# Binding a proline-rich, charged surface on an Oleiagrimonas soli protein

This site poses a mixed chemical problem: prolines and aliphatic side chains offer nonpolar surface, but charges and exposed backbone among them need polar partners when water is displaced. It belongs to the beta-lactamase hydrolase-like protein phosphatase-like domain-containing protein of Oleiagrimonas soli. All structures and binding outcomes here were computed, and none was measured.

Target sequence, possibly a single domain: MAVLWPFGAMSASSPSLEDIAHLSQPAPHRMASGAIDAKDLSLLKQAGIGMVINLRTDRETPDFDEAAAVRDAGMAYRHLPIDGASGLTRAHVERLDVLLRQAGDTPTLVHCASSNRVGAMIALRAFWLQHRSAADALAEGRRWGLRSLEPIVREHLGLPVEAPHRDAP

Starting 64-residue minibinder: QLEGMTPSQKRYYYQYQAVEEKRRLPKTAENRERLFRKYREAIEAVGPDDADDAIAGLAVLLSR

Backbone model:
């Protein structure tokens, strides 16, 4: 299956980008990841990323001015701090939706510490704003990195917190 | 129960167990805090990746 990626094929032999924790491309023009640092930014720019949306709080990165670093690398920067599970609110999901729609076809990285909050926010966006079923919303969230925040996302979707299955992501 | 689980599945499992144990106990601040400490330790013991999100989720799940 051909993947439409604006940078050409994302090579498995590109080890510097693969060093970014939980990096994935869940949709055209969209990447998701965990934490990034200064050494990652030139690689992201060279790969064609034009915008970075950071979901980490300032308390998580007290020694790293990510906004300045991303802008110095030539990318647009947006900050939407999501403070753990309690930050998974309709208002925050609506703000992420606006940011993604403003990004349009601009290749965009959305990241937090482990991509978990990214996946959670995307699941809630799919359910609350795109009116997709709970099952479809969970599947979308998992594609974007939802893992250990899934129990609280299930509660938001009206699903029971169930025992994990061996084949669960 | 944990055999064959990934680290993320183990952290999910501990959150699930915390919710189940909460249902069987009187809803007191003491029980809530005891369960939080117990399962935070379990989650941290799995490893650092993704642990902070799991712990934040645990806190919210136990506060209901």
């Amino acid at each position: 299956m051909a993947v439409l990626w604006p940078f050409g094929a994302m090579s498995a032999s590109s080890p510097s980008l693969e060093d970014i924790a939980h990096l994935s491309q869940p949709a055209p023009h969209r990447m998701a990841s965990g934490a990034i640092d200064a050494k990652d930014l030139s690689l992201l720019k060279q790969a064609g990323i034009g915008m970075v949306i950071n979901l980490r709080t300032d308390r998580e990165t007290p020694d790293f001015d990510e906004a300045a670093a991303v802008r110095d690398a030539g990318m647009a920067y947006r900050h939407l701090p999501i403070d753990g599970a309690s930050g998974l609110t309709r208002a925050h999901v609506e703000r992420l939706d606006v940011l993604l729609r403003q990004a349009g076809d601009t290749p965009t990285l959305v990241h937090c510490a482990s991509s978990n909050r990214v996946g959670a926010m995307i699941a809630l966006r799919a359910f609350w704003l795109q009116h997709r079923s709970a099952a479809d919303a969970l599947a979308e969230g998992r594609r974007w990195g939802l893992r250990s925040l899934e129990p609280i996302v299930r509660e938001h979707l009206g699903l029971p917190v169930e025992a994990p299955h061996r084949d669960a992501p | 129960q944990l055999e064959g689980m990934t680290p993320s599945q183990k952290r999910y499992y501990y959150q699930y167990q915390a919710v189940e144990e909460k249902r069987r106990l009187p809803k007191t601040a003491e029980n809530r805090e005891r369960l939080f400490r117990k399962y935070r330790e379990a989650i941290e013991a799995v490893g650092p990746d993704d642990a902070d999100d799991a712990i934040a989720g645990l806190a919210v799940l136990l506060s209901r």

In the starting design, which served as the first lead, helix 1 lay against the target's P151 and its loop around P164. The binder's D49, D50 and D53 met a polar patch including target H22, R117 and R147, while helix 3 continued across target A85 and I152.

## The polar contacts

Trial 1 changed Q to N at position 15 and D to E at position 53. Affinity was estimated to be far lower than the current lead's. Binder Q15 had hydrogen-bonded to the target's S148 backbone, and D53 had paired with target R117. The variant could not be placed reliably, perhaps because these contacts depend on side-chain length.

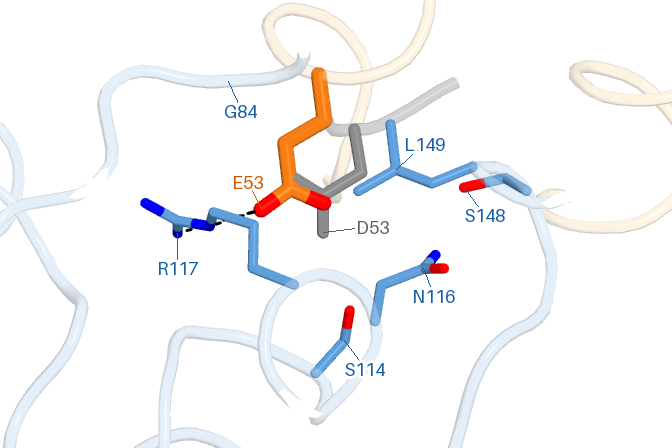
D to E at position 53, with the old side chain gray, the new one orange, and target residues including S114, N116 and R117 blue. Throughout, dashed lines are the polar contacts of just the one model drawn; only those that persist from model to model count as bonds in the text.

Trial 2 changed R to Y at position 11 and D to T at position 50. According to the model, this likely diminished binding greatly, and no dependable pose emerged. Binder R11 had only grazed the target, whereas D50 had engaged target N116, R147 and S148, making the lost carboxylate the likelier cause.

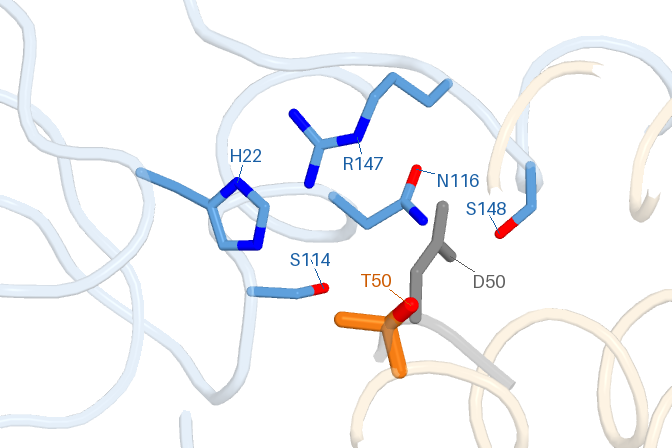
D to T at position 50, near target N116, R147 and S148.

Trial 3 changed R to S at position 64. My read of the prediction was a probable loss in affinity. The salt bridge to target E155 disappeared, as did binder A56's contact with target G84. Short, neutral serine apparently could not replace arginine's reach and charge.

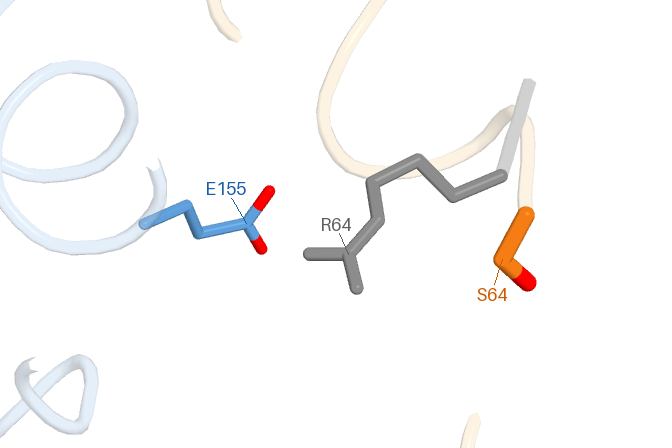
R to S at position 64, beside target E155.

## Helix 1 and its neighbours across the interface

Trial 4 changed Y to F at position 12 and Y to W at position 16. Against the current lead, the variant ranked far lower for predicted binding. Binder Y12 had hydrogen-bonded to target R154 and the E162 backbone, while Y16 rested on target V161 through A163. Without a reliable pose, either the missing hydroxyl or the larger ring could have been responsible.

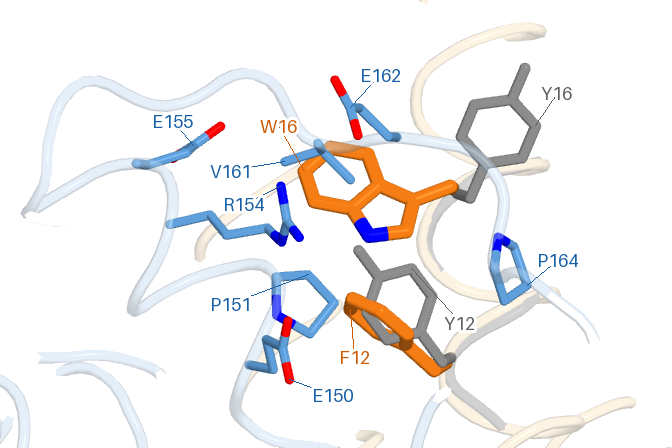
Y to F at position 12 and Y to W at position 16, overlaid on the earlier pose near target R154, V161 and E162.

Trial 5 introduced Y to K at position 12 and D to R at position 53, which sharply decreased predicted affinity. The binder's placement became uncertain. Lysine removed a ring from target P151 and P164, and arginine put a like charge where target R117 had found a partner; both plausibly hurt.

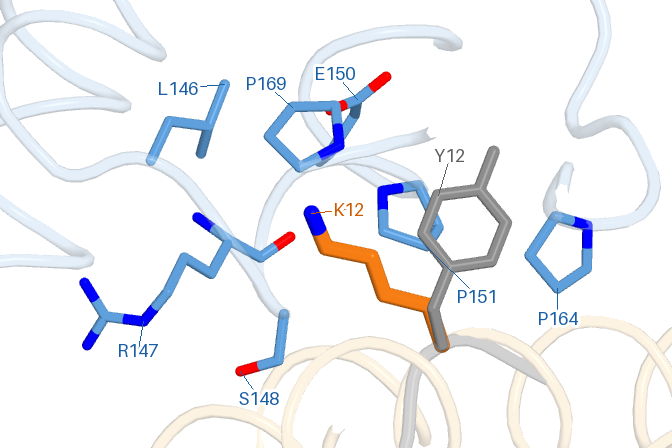
Y to K at position 12, overlaid on the earlier pose near target E150, P151 and P164.

Trial 6 changed Y to F at position 12 and D to S at position 50. Estimated affinity fell far below the current lead's, with no trustworthy pose. The pair removed both the tyrosine hydroxyl and the charge facing target R147, so their effects could not be separated.

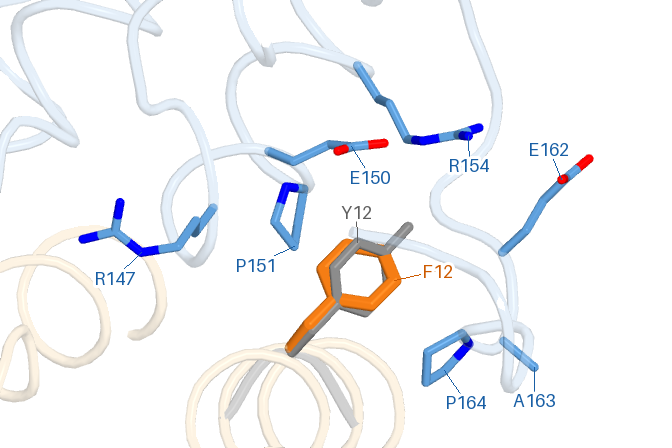
Y to F at position 12, overlaid on the earlier pose near target P151, R154 and E162.

Trial 7 changed Q to A at position 15 and V to I at position 60. The model indicated that binding was likely much weaker, and left the pose unresolved. Alanine could not keep glutamine's hydrogen bond to target S148, and isoleucine may have fitted poorly against target A85, S86 and I152.

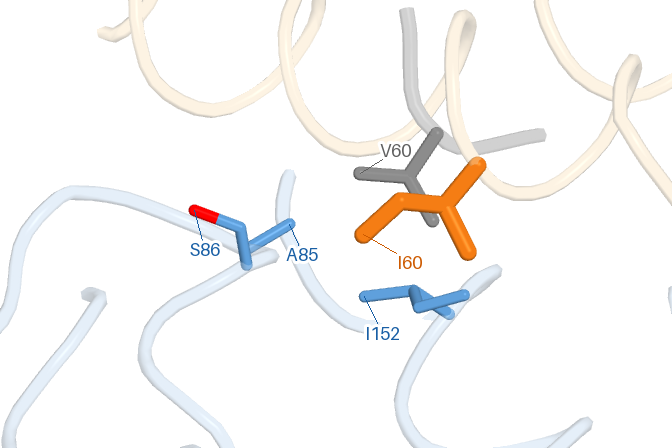
V to I at position 60, among target A85, S86 and I152.

Trial 8 changed Y to W at position 12. I read the prediction as a probable gain in affinity. Tryptophan retained the packing on target E150, P151 and P164 and the bond to the E162 backbone, and also reached target A168. Its broader ring, still carrying a hydrogen-bond donor, apparently outweighed losses that included the bond to target R154. This variant became the current lead.

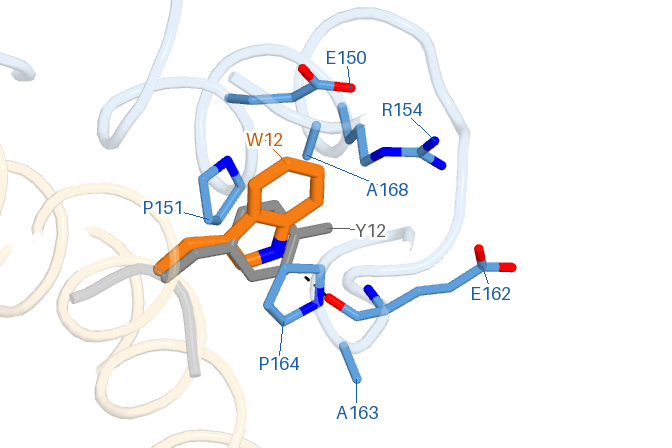
Y to W at position 12, among target P151, E162, P164 and A168.

Trial 9 changed Q to D at position 15. It ranked far below the current lead for predicted binding and had no reliable placement. Glutamine had touched target P151 and bonded to the S148 backbone. Aspartate is shorter, cannot donate a hydrogen bond and is costly to bury, any of which could explain the result.

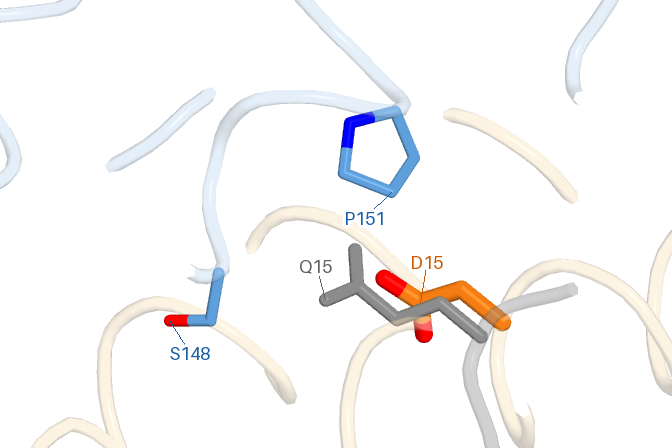
Q to D at position 15, near target S148 and P151.

## Helix 3 and the chain ends

Trial 10 introduced R to F at position 64, which decreased predicted affinity. Arginine had both rested against target E155 and paired with its charge, whereas phenylalanine found no lasting contact. As with serine, the missing charge offered a plausible explanation.

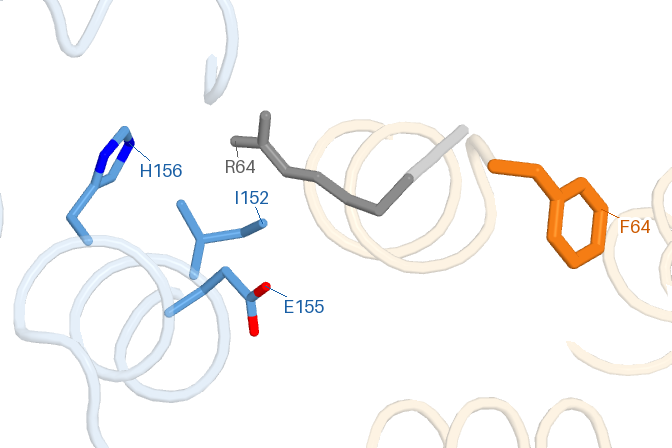
R to F at position 64, near target I152, E155 and H156.

Trial 11 changed A to V at position 56 and L to I at position 61. Affinity was estimated to be far below the current lead's. Binder A56 had sat against target G84, and L61 against target I152. Branching near the backbone may have crowded these contacts, though no dependable pose was available to show it.

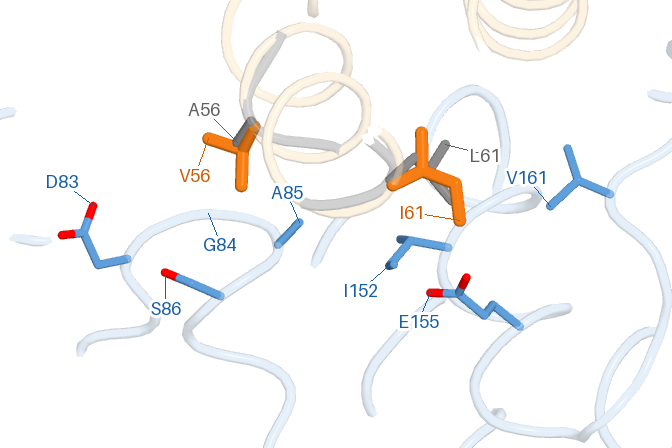
A to V at position 56 and L to I at position 61, overlaid on the earlier pose near target G84, A85 and I152.

Trial 12 changed M to N at position 5 and R to K at position 64. By the model's account, binding likely diminished greatly. Asparagine lost methionine's contact with target P164, and lysine touched target E155 without forming a salt bridge. Binder D50 also lost its bridge to target R147, leaving several possible causes.

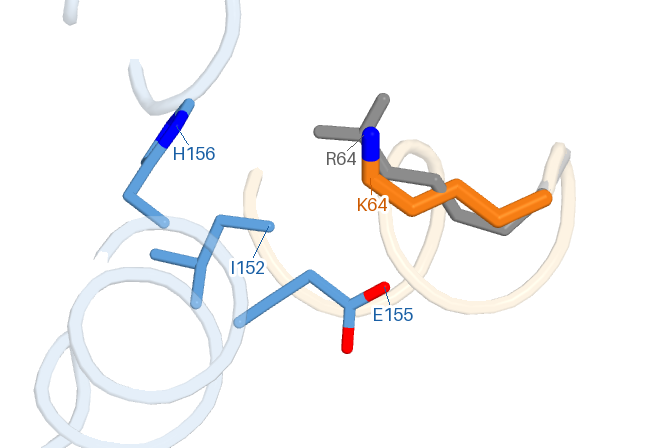
R to K at position 64, near target I152, E155 and H156.

Trial 13 changed A to R at position 42 and A to S at position 56. My reading of the model was a probable large gain in affinity. Serine kept alanine's contact with target G84 and added packing and a backbone hydrogen bond at target A85. Position 42 made no persistent contact before or after, so serine seemed the likelier contributor, although it was not tested alone. Both changes were carried forward.

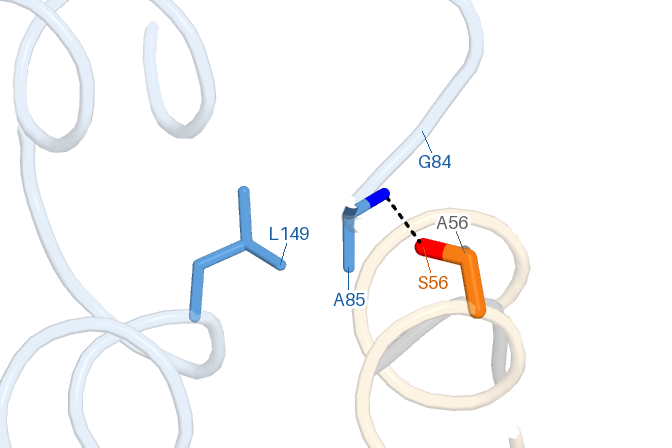
A to S at position 56, near target G84, A85 and L149.

## The N-terminal loop and the nonpolar contacts

Trial 14 changed M to Y at position 5 and K to D at position 27. It ranked about level with the current lead for predicted binding and was not retained. Tyrosine kept the packing on target P164 and added a hydrogen bond to its backbone, while position 27 stayed out of contact. Losses elsewhere, including binder S8's bond to target R147, may have offset this.

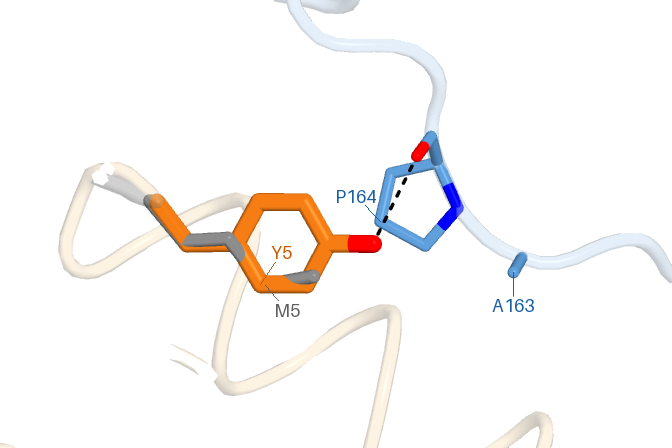
M to Y at position 5, beside target A163 and P164.

Trial 15 introduced V to L at position 60 and S to R at position 63, leaving predicted affinity essentially unchanged. Leucine covered target A85, S86 and I152 as valine had, and neither residue at position 63 engaged the target steadily. The current lead stayed.

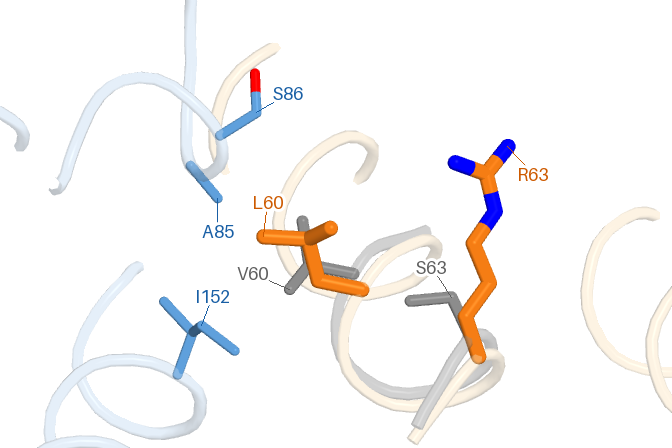
V to L at position 60 and S to R at position 63, with target A85, S86 and I152.

Trial 16 changed E to A at position 41 and V to L at position 60. Estimated affinity was close to the current lead's, and neither change was kept. Position 41 remained off the interface, while leucine touched target A85 and I152 but not S86. Binder D53 gained a bond to target N116, and binder M5 lost contact with target P164.

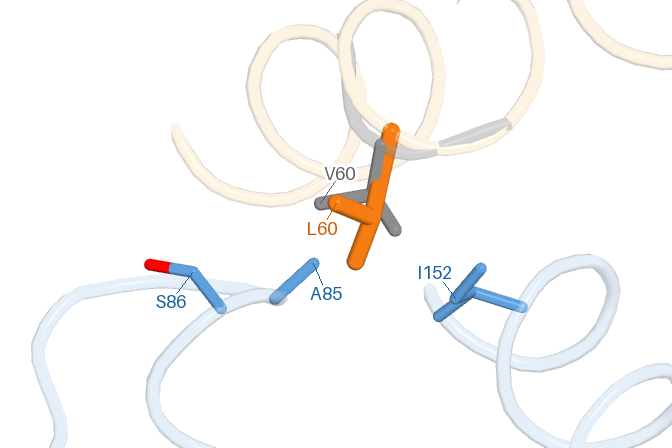
V to L at position 60, near target A85, S86 and I152.

Trial 17 combined M to Y at position 5 with V to L at position 60. According to the model, this likely enhanced binding. Tyrosine bonded to the target's P164 backbone and extended its packing to R166, while leucine preserved valine's contacts. Binder Y13 reached target A163, and binder D53 bonded to target N116. Each change had appeared in pairings that made no real difference, and the contacts did not fully explain their joint benefit. Both entered the current lead.

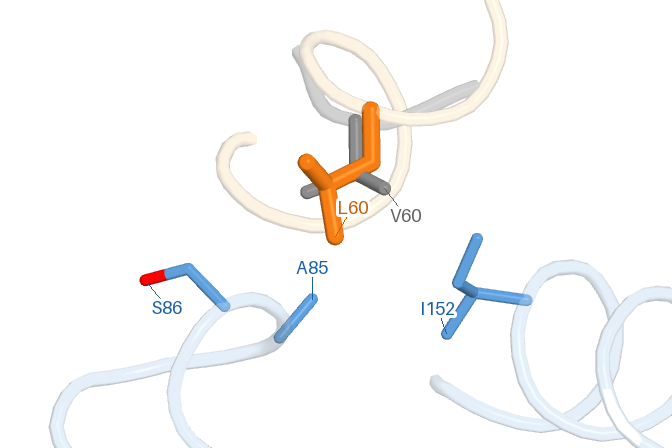
V to L at position 60, with target A85, S86 and I152.

Trial 18 changed W to M at position 12 and A to N at position 54. Against the current lead, it ranked far lower for predicted binding. Methionine still touched target P151 and P164 but lost the E162 backbone bond. Asparagine bonded to target S148, which alanine had only brushed, while binder D49, D50 and D53 lost bonds to target H22, S148 and N116, respectively. Either disturbance could have mattered.

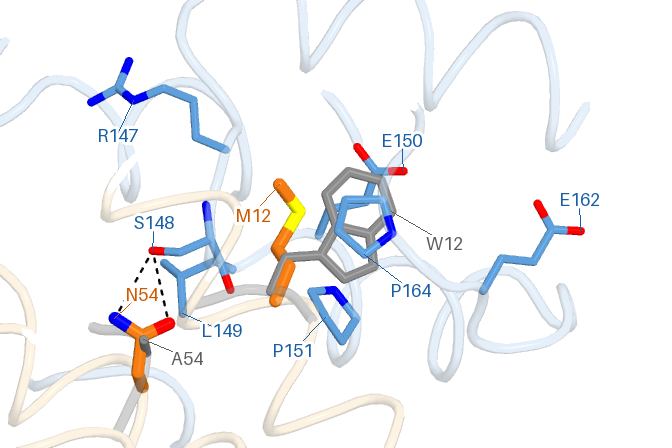
W to M at position 12 and A to N at position 54, near target S148, P151, E162 and P164.

## The whole interface

The best design came from trial 17 and carried Y5, W12, R42, S56 and L60. Its interface was confidently modelled, and its predicted binding ranked far above the starting design's.

Final sequence: QLEGYTPSQKRWYYQYQAVEEKRRLPKTAENRERLFRKYRERIEAVGPDDADDAISGLALLLSR

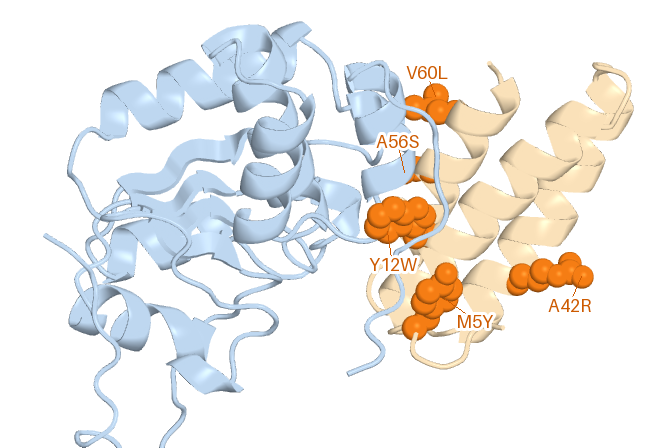
The final complex, with the target pale blue, the binder pale orange and side chains that differ from the start as orange spheres.

On helix 1, the predictions favored a broad aromatic hydrogen-bond donor at position 12, against target P151 and P164, with glutamine at 15 reaching the target's S148 backbone. Tyrosines at binder positions 5, 13 and 16 lined the neighbouring target loop. Elsewhere, the favored design held aspartates at 49, 50 and 53 against the polar patch, a small hydroxyl-bearing residue at 56, leucines at 60 and 61, and arginine at 64 opposite target E155.

The clearest things to avoid, on these predictions, were aspartate at 15 and serine or phenylalanine at 64. Losing the ring or its donor at 12, replacing the aspartates at 50 or 53, and introducing valine at 56 or isoleucine at 60 or 61 were also disfavored, although that evidence came only from paired changes.